Mutating a nanobody against an Arthrobacter Rv3235 family protein

The target is an Rv3235 family protein from Arthrobacter: MSQLKGQVHRLVQAIMEALNGSRPLQQLSRWMEPELFASLQLRRALVQESQEHFGRSRPSPYADAHVQSVHAQCPTSQIVEATAVVRCRKRTRAVAIRMEARRTSWIVTALEIG

The starting nanobody, numbered sequentially like the target, is: QVQLQESGGGLVQAGDSLRLSCTTSGSSLSNFNVGWFRQAPGEEREFGASIFTNGPIVYADSVKGRFTISRDNAKNTVYLQMNSLKAEDTAVYYCAAIEAFPDSVFDDEDYWGQGTQVTVSS

Backbone model:
């Protein structure tokens, strides 16, 4: 459990970094379902478009993201459901994540960013 | 770095068993998800079985019930016990060590052995 919580912690941190532009989003593609990855690409593009429209001095809604805690459970040995508490510059967010053990990797199959 | 070596392949008769081993002389395998893959001539490499760092095991449908993967971290070895072998199991078998999730954006590499031949005659 603790090693798996550590993996969730790192993955959520990487997702938030990808959304705020401090990590290349493509680094995450192998760790999630293609449809979920595409939705993440769209979300980052919308944030970038918003910043261009309303001024570049406005920080990303995901700026300075820092995962503070992870609460995880395993409904089966091959499924993880977790919630991460993520502190961003403006506020704290809850990130819900579901992962499945597929072939050789844990793959994100659902993601909800509050 | 991680250097993987498969062993235990050979020529056997249908219905026989073989046990493959995957060992490393570099880093500990306990930090990796380890998988066995196979490739028959003229075909793409196909997933067989895997064992995760924290215990989960995944099997392809084609081998479920006949193959068993296990890990001995003290010996730095992952085994594939193959029972009830069939002619269609003939392939080169590769082990792979896959980083469970990258600790660094710059070290995201999978490691592969050179393979061991398994031939099942009918």
């Amino acid at each position: 459990m603790s090693q798996l919580k550590g993996q969730v912690h790192r993955l959520v941190q990487a997702i938030m970094e990808a959304l705020n532009g401090s990590r290349p989003l493509q680094q995450l593609s192998r760790w999630m379902e293609p449809e979920l990855f595409a939705s993440l690409q769209l979300r980052r593009a919308l944030v970038q478009e918003s910043q261009e429209h309303f001024g570049r001095s406005r920080p990303s809604p995901y700026a300075d993201a820092h995962v503070q805690s992870v609460h995880a459970q395993c409904p089966t040995s091959q499924i993880v459901e977790a919630t991460a508490v993520v502190r961003c510059r403006k506020r704290t967010r809850a990130v819900a994540i579901r992962m499945e053990a597929r072939r050789t990797s844990w793959i994100v199959t659902a993601l909800e960013i509050g | 770095q991680v250097q993987l070596q498969e062993s235990g392949g050979g020529l056997v008769q249908a219905g026989d068993s073989l046990r493959l081993s995957c060992t490393t002389s570099g880093s500990s395998l306990s930090n990796f998800n380890v998988g066995w893959f196979r490739q028959a001539p003229g075909e793409e490499r196909e997933f067989g079985a895997s064992i995760f760092t924290n215990g989960p095991i995944v099997y392809a449908d084609s081998v479920k019930g006949r193959f068993t993967i296990s890990r001995d971290n003290a010996k730095n070895t992952v085994y594939l016990q193959m029972n009830s072998l069939k002619a269609e199991d003939t392939a080169v078998y590769y082990c792979a060590a896959i980083e469970a999730f990258p600790d660094s954006v710059f070290d995201d590499e999978d490691y592969w052995g050179q393979g061991t031949q398994v031939t099942v005659s009918s």

Every structure and every verdict on binding here is computed, not measured.

What does F106G do, given that Phe106, in the binder's CDR3 loop, has no consistent contact with the target?

Result: The modelled interaction gets stronger, and this candidate becomes the reference, the design to build on and compare against. Gly106 only grazes target Gln27, but binder Asn54 now meets target Trp106, and binder Asp108 meets target Trp31. Shedding the ring may let the loop settle better.

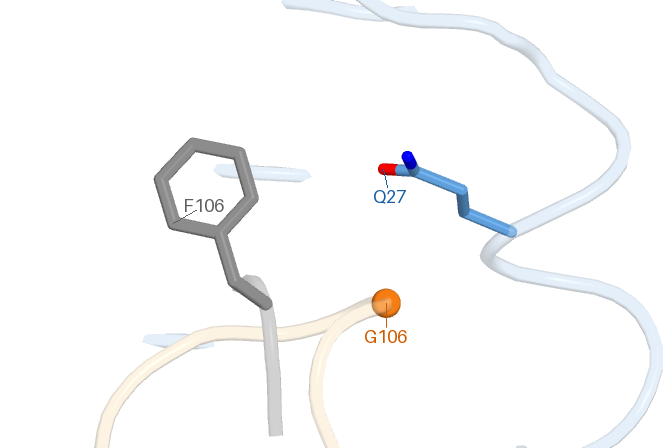
F106G near target Gln27, with the old binder overlaid on the new pose, the old side chain gray, the new residue orange and the target blue. Each close-up shows one of several predicted models, with close polar atoms joined by dashes; a bond that most other predictions lack is treated as absent in the text.

In CDR2, Phe52 lies against target Ala101, Arg103, Thr104, Ser105 and Trp106. How does F52L fare?

Result: The modelled interaction weakens. Leucine keeps these partners except Arg103, and binder Asp108 loses its salt bridge to target Arg30. A broad ring probably covers this turn of the target better.

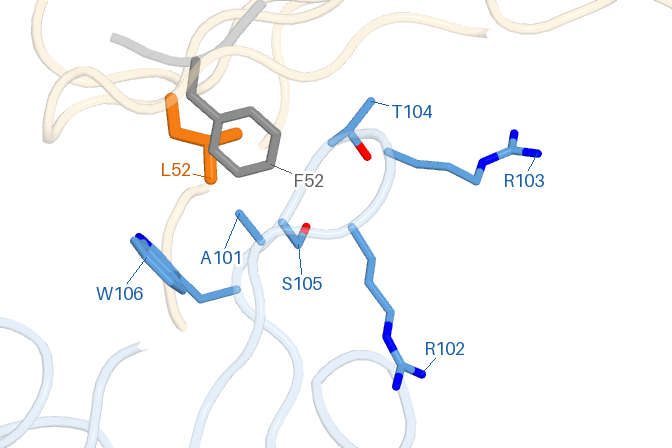
F52L beside target Ala101 through Trp106.

What about E99P, at a CDR3 glutamate with no lasting target contact?

Result: The modelled interaction is about unchanged, so the reference stays. Pro99 skims target Arg30 and Trp31, while binder Asp108 trades its salt bridge with Arg30 for a backbone hydrogen bond. Gains and losses may cancel.

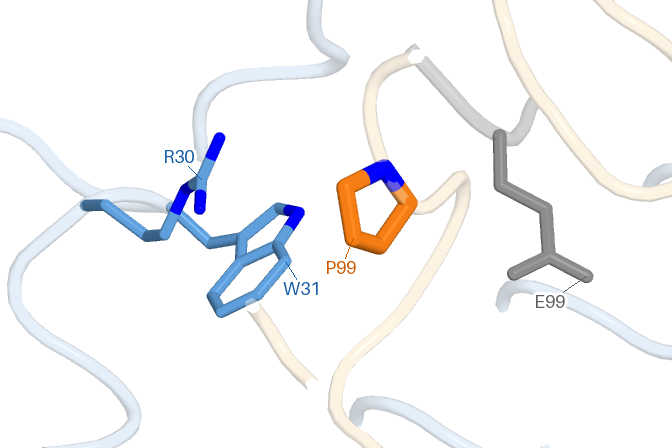
E99P near target Arg30 and Trp31.

Gly35 in CDR1 brushes target Thr104, while Asp108 in CDR3 pairs with target Arg30 and rests on Trp31. What follows from G35N+D108S?

Result: The pair gives a weaker modelled interaction. Asn35 sits against Thr104, but Ser108 holds neither former partner. Losing the negative charge beside an arginine is a plausible cause, though neither mutation is tested alone.

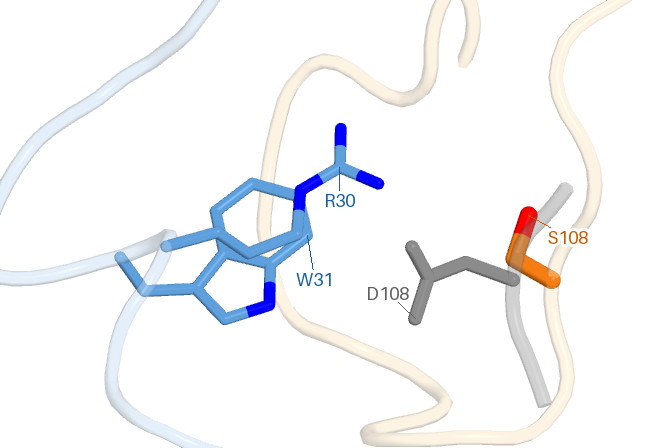
D108S with target Arg30 and Trp31.

In CDR3, Phe101 lies along the target helix at Gln3, Leu4 and Gln7, and Asp110 forms a salt bridge with target Arg30. How does F101M+D110Y compare?

Result: The modelled interaction gets weaker. Met101 touches Gln3, Gly6, Gln7 and Arg10 but leaves Leu4, and Tyr110 leans on Arg30 with a hydrogen bond in place of the charge pair. Either change could be responsible.

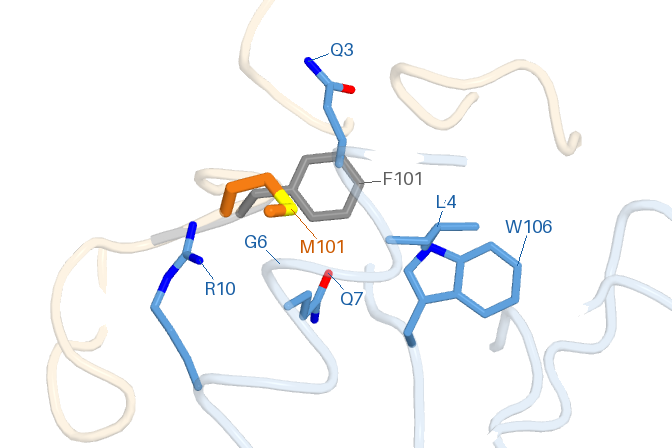
F101M among target Gln3, Leu4, Gly6, Gln7 and Arg10.

What if F101L alone replaces the binder ring that touches target Gln3, Leu4 and Gln7?

Result: Leucine weakens the modelled interaction. It keeps Gln7 but exchanges Gln3 and Leu4 for target Leu11 and Trp31. This suggests that shape matters here as well as hydrophobicity.

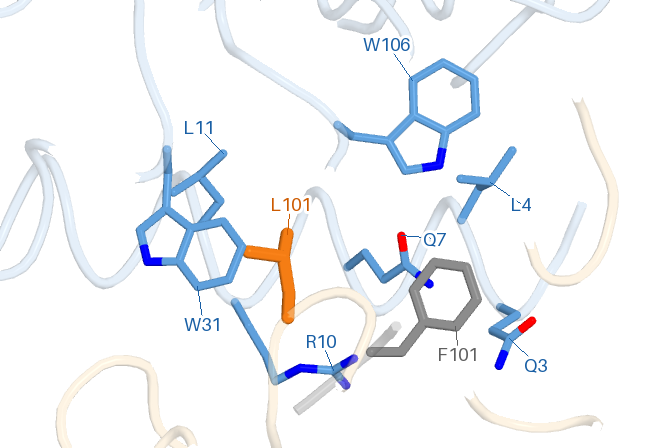
F101L with target Gln3, Leu4, Gln7, Leu11 and Trp31.

Thr53 in CDR2 has no regular partner, and Ser104 in CDR3 only just reaches target Arg10. What does T53V+S104P bring?

Result: A stronger modelled interaction makes this candidate the reference. Val53 still has no partner, whereas Pro104 nestles against target Arg10, Leu11 and Trp31, its backbone hydrogen bonding to Trp31. Binder Phe101 gains a backbone hydrogen bond to Arg10, although binder Asp108 lets go of Arg30 and Trp31. Proline may stiffen the loop and suit this largely nonpolar patch, but its effect is not separated from that of Val53.

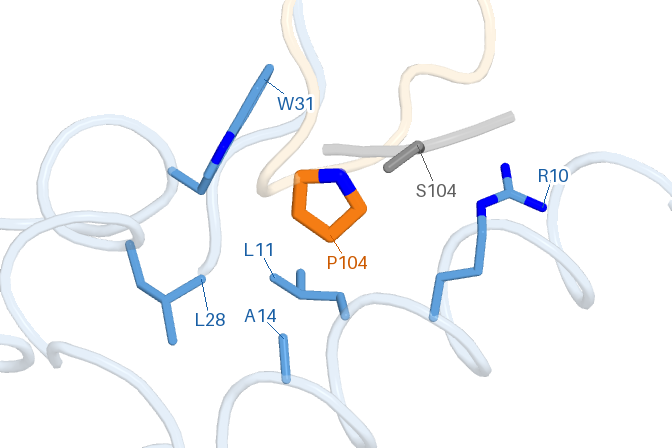
S104P with target Arg10, Leu11 and Trp31, the old binder overlaid on the new pose.

Pro56 in CDR2 rests on target Ala101 and Trp106, and binder Pro104 on Arg10, Leu11 and Trp31. What happens with P56S+P104F?

Result: The modelled interaction comes out weaker. Ser56 hydrogen bonds to the backbone of target Ser77. Phe104 reaches further, to target Ala14 and Leu28, and its backbone bond moves from Trp31 to Arg23. Meanwhile binder Phe101 leaves Leu4, and binder Val105 leaves target Arg23 and Gln27. The larger ring may displace its neighbours, though Ser56 could also contribute.

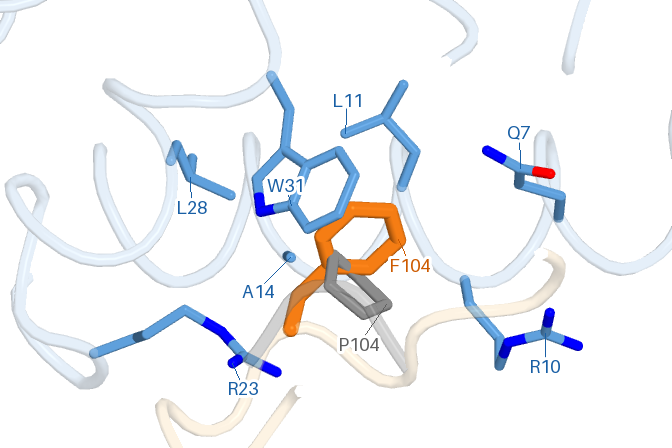
P104F among target Arg10, Leu11, Ala14, Arg23, Leu28 and Trp31.

How does the binder respond to F52V, at the ring covering target Ala101 and Arg103 through Trp106?

Result: The modelled interaction gets far weaker. No reliable binding arrangement emerges, so new contacts cannot be assigned. Valine is probably too short to span the turn.

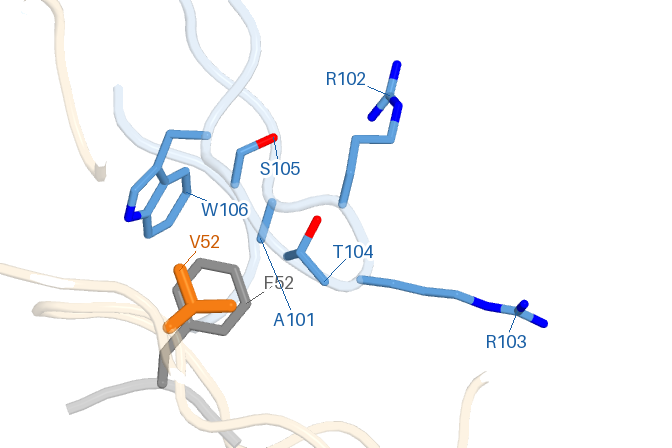
F52V beside target Ala101 through Trp106.

And what does F52P do to the same binder position, where phenylalanine spans that target turn?

Result: Here too the modelled interaction is much weaker, and the binder cannot be placed with confidence. Proline removes the aromatic surface and may also distort the backbone.

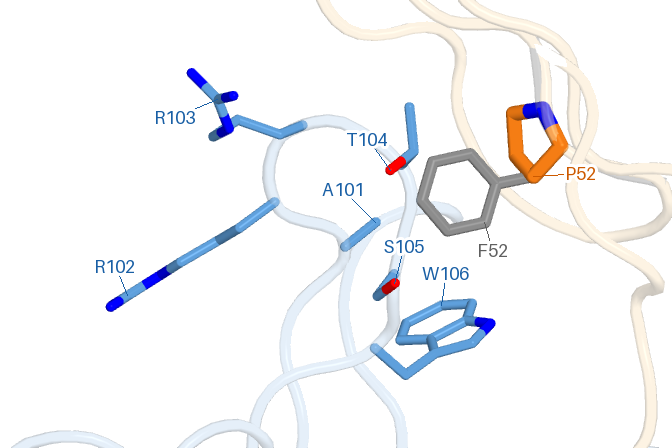
F52P overlaid on the earlier design's pose, beside target Ala101 through Trp106.

Ala100 in CDR3 makes only glancing contact with target Gln7. What comes of A100G?

Result: Removing the methyl group weakens the modelled interaction. Gly100 grazes target Trp106, binder Phe101 loses Gln3 and its hydrogen bond to Arg10, and binder Pro104 also leaves Arg10. Added flexibility may unsettle these neighbours.

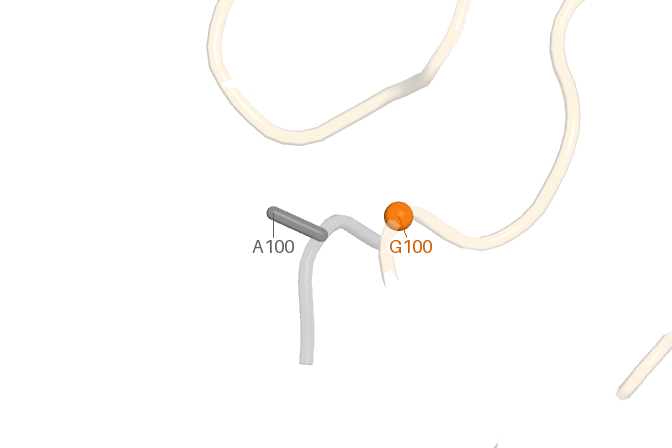
A100G, with no target residue near enough to draw.

Binder Phe101 now touches target Gln3 and Leu4, with its backbone bonded to Arg10. How does F101L behave in this setting?

Result: The modelled interaction weakens greatly. Leu101 rests only on target Gln7, and binder Pro104 loses Leu11 and Trp31, including the hydrogen bond. The ring seems to help position this stretch of CDR3.

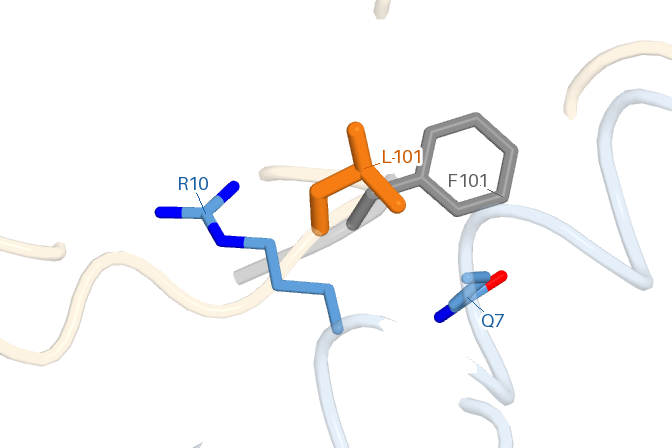
F101L near target Gln7 and Arg10, the old binder overlaid on the new pose.

What is the effect of N54I, at a CDR2 asparagine that lightly brushes target Leu4 and Trp106?

Result: The modelled interaction holds about level, and the mutation is not kept. The Ile54 backbone hydrogen bonds to Trp106 and binder Asp110 gains a salt bridge to target Arg30, but binder Ile57 loses its bond to target Gln78 and binder Val58 leaves target Ala101. It looks like an even trade.

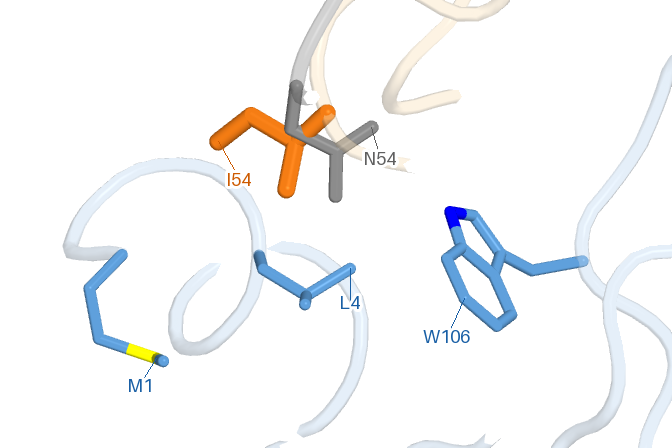
N54I with target Met1, Leu4 and Trp106.

How does F101I fare, putting a branched side chain where binder Phe101 meets target Gln3, Leu4 and Arg10?

Result: A far weaker modelled interaction follows. Ile101 touches Gln7 and Arg10 without the backbone hydrogen bond, and binder Pro104 loses Arg10, Leu11 and its bond to Trp31. Like leucine, isoleucine apparently cannot seat the loop as the ring does.

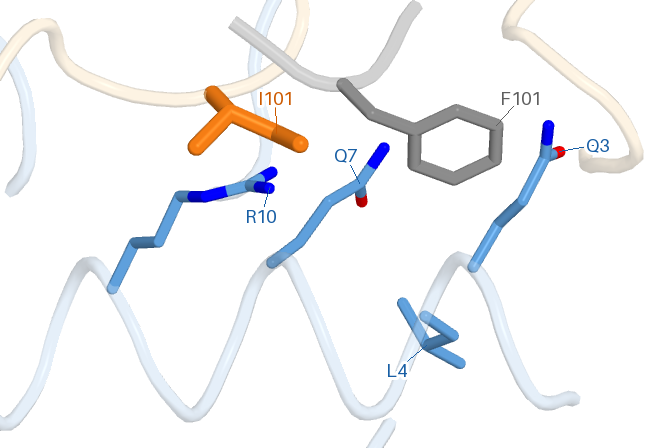
F101I with target Gln3, Leu4, Gln7 and Arg10.

Binder Pro56 sits against target Ala101 and Trp106. What does P56A change?

Result: The modelled interaction strengthens, and this candidate becomes the reference. Ala56 lies against target Ser77 and Gln78 instead, and binder Asn54 hydrogen bonds to the Ser77 backbone. A smaller, less constrained residue may let CDR2 approach this target loop.

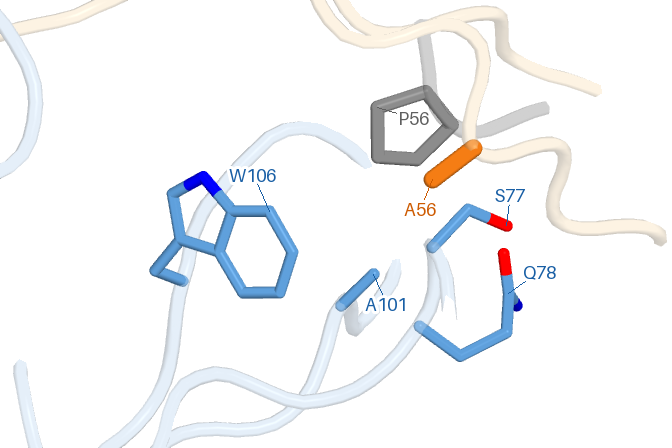
P56A with target Ser77, Gln78, Ala101 and Trp106.

What happens when F101G removes the side chain of binder Phe101, which touches target Gln3 and Leu4 while its backbone bonds to Arg10?

Result: The modelled interaction becomes much weaker. Gly101 scarcely reaches target Gln7 and Trp31, and binder Pro104 loses Arg10, Leu11 and its hydrogen bond to Trp31. Again the ring appears to support contacts beyond its own.

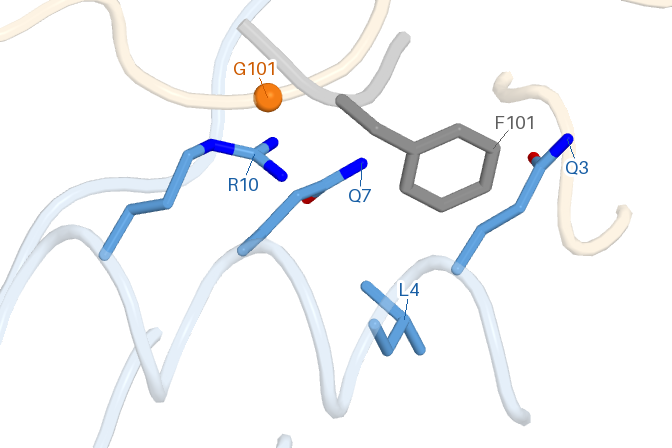
F101G with target Gln3, Leu4, Gln7 and Arg10.

The best design carries T53V+P56A+S104P+F106G, with a confidently predicted interface and a modelled interaction far stronger than at the start: QVQLQESGGGLVQAGDSLRLSCTTSGSSLSNFNVGWFRQAPGEEREFGASIFVNGAIVYADSVKGRFTISRDNAKNTVYLQMNSLKAEDTAVYYCAAIEAFPDPVGDDEDYWGQGTQVTVSS

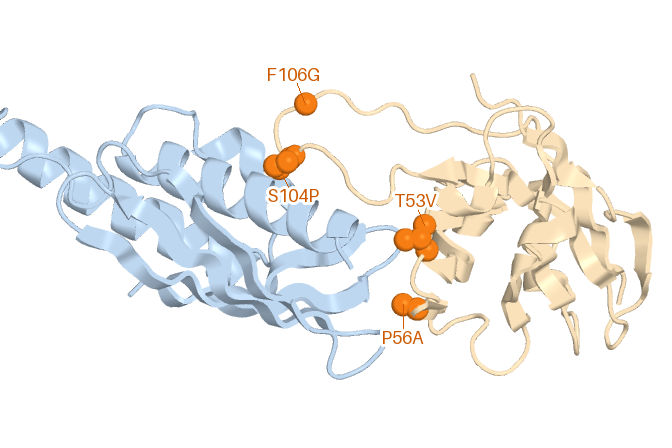
The whole final complex, with the target pale blue, the binder pale orange and the side chains that differ from the start as orange spheres.

The predictions favor a binder anchored by phenylalanine at positions 52 and 101. Phe52 covers the target turn from Ala101 to Trp106, where binder Asn33 and Ser50 hydrogen bond to the backbone and binder Phe37, Phe47, Val58 and Ile98 add nonpolar contact. Phe101 lies on the target helix at Gln3 and Leu4 and seems to hold binder Pro104, favored together with Val53, against Arg10, Leu11 and Trp31.

Around these anchors, the predictions favor small residues in the binder: glycine at 106, and alanine at 56 beside target Ser77 and Gln78. They disfavor every nonaromatic replacement tried at 52 and 101, as well as glycine at 100. Phenylalanine at 104 and removal of the aspartate at 108 or 110 also call for caution, though each is seen only alongside another mutation.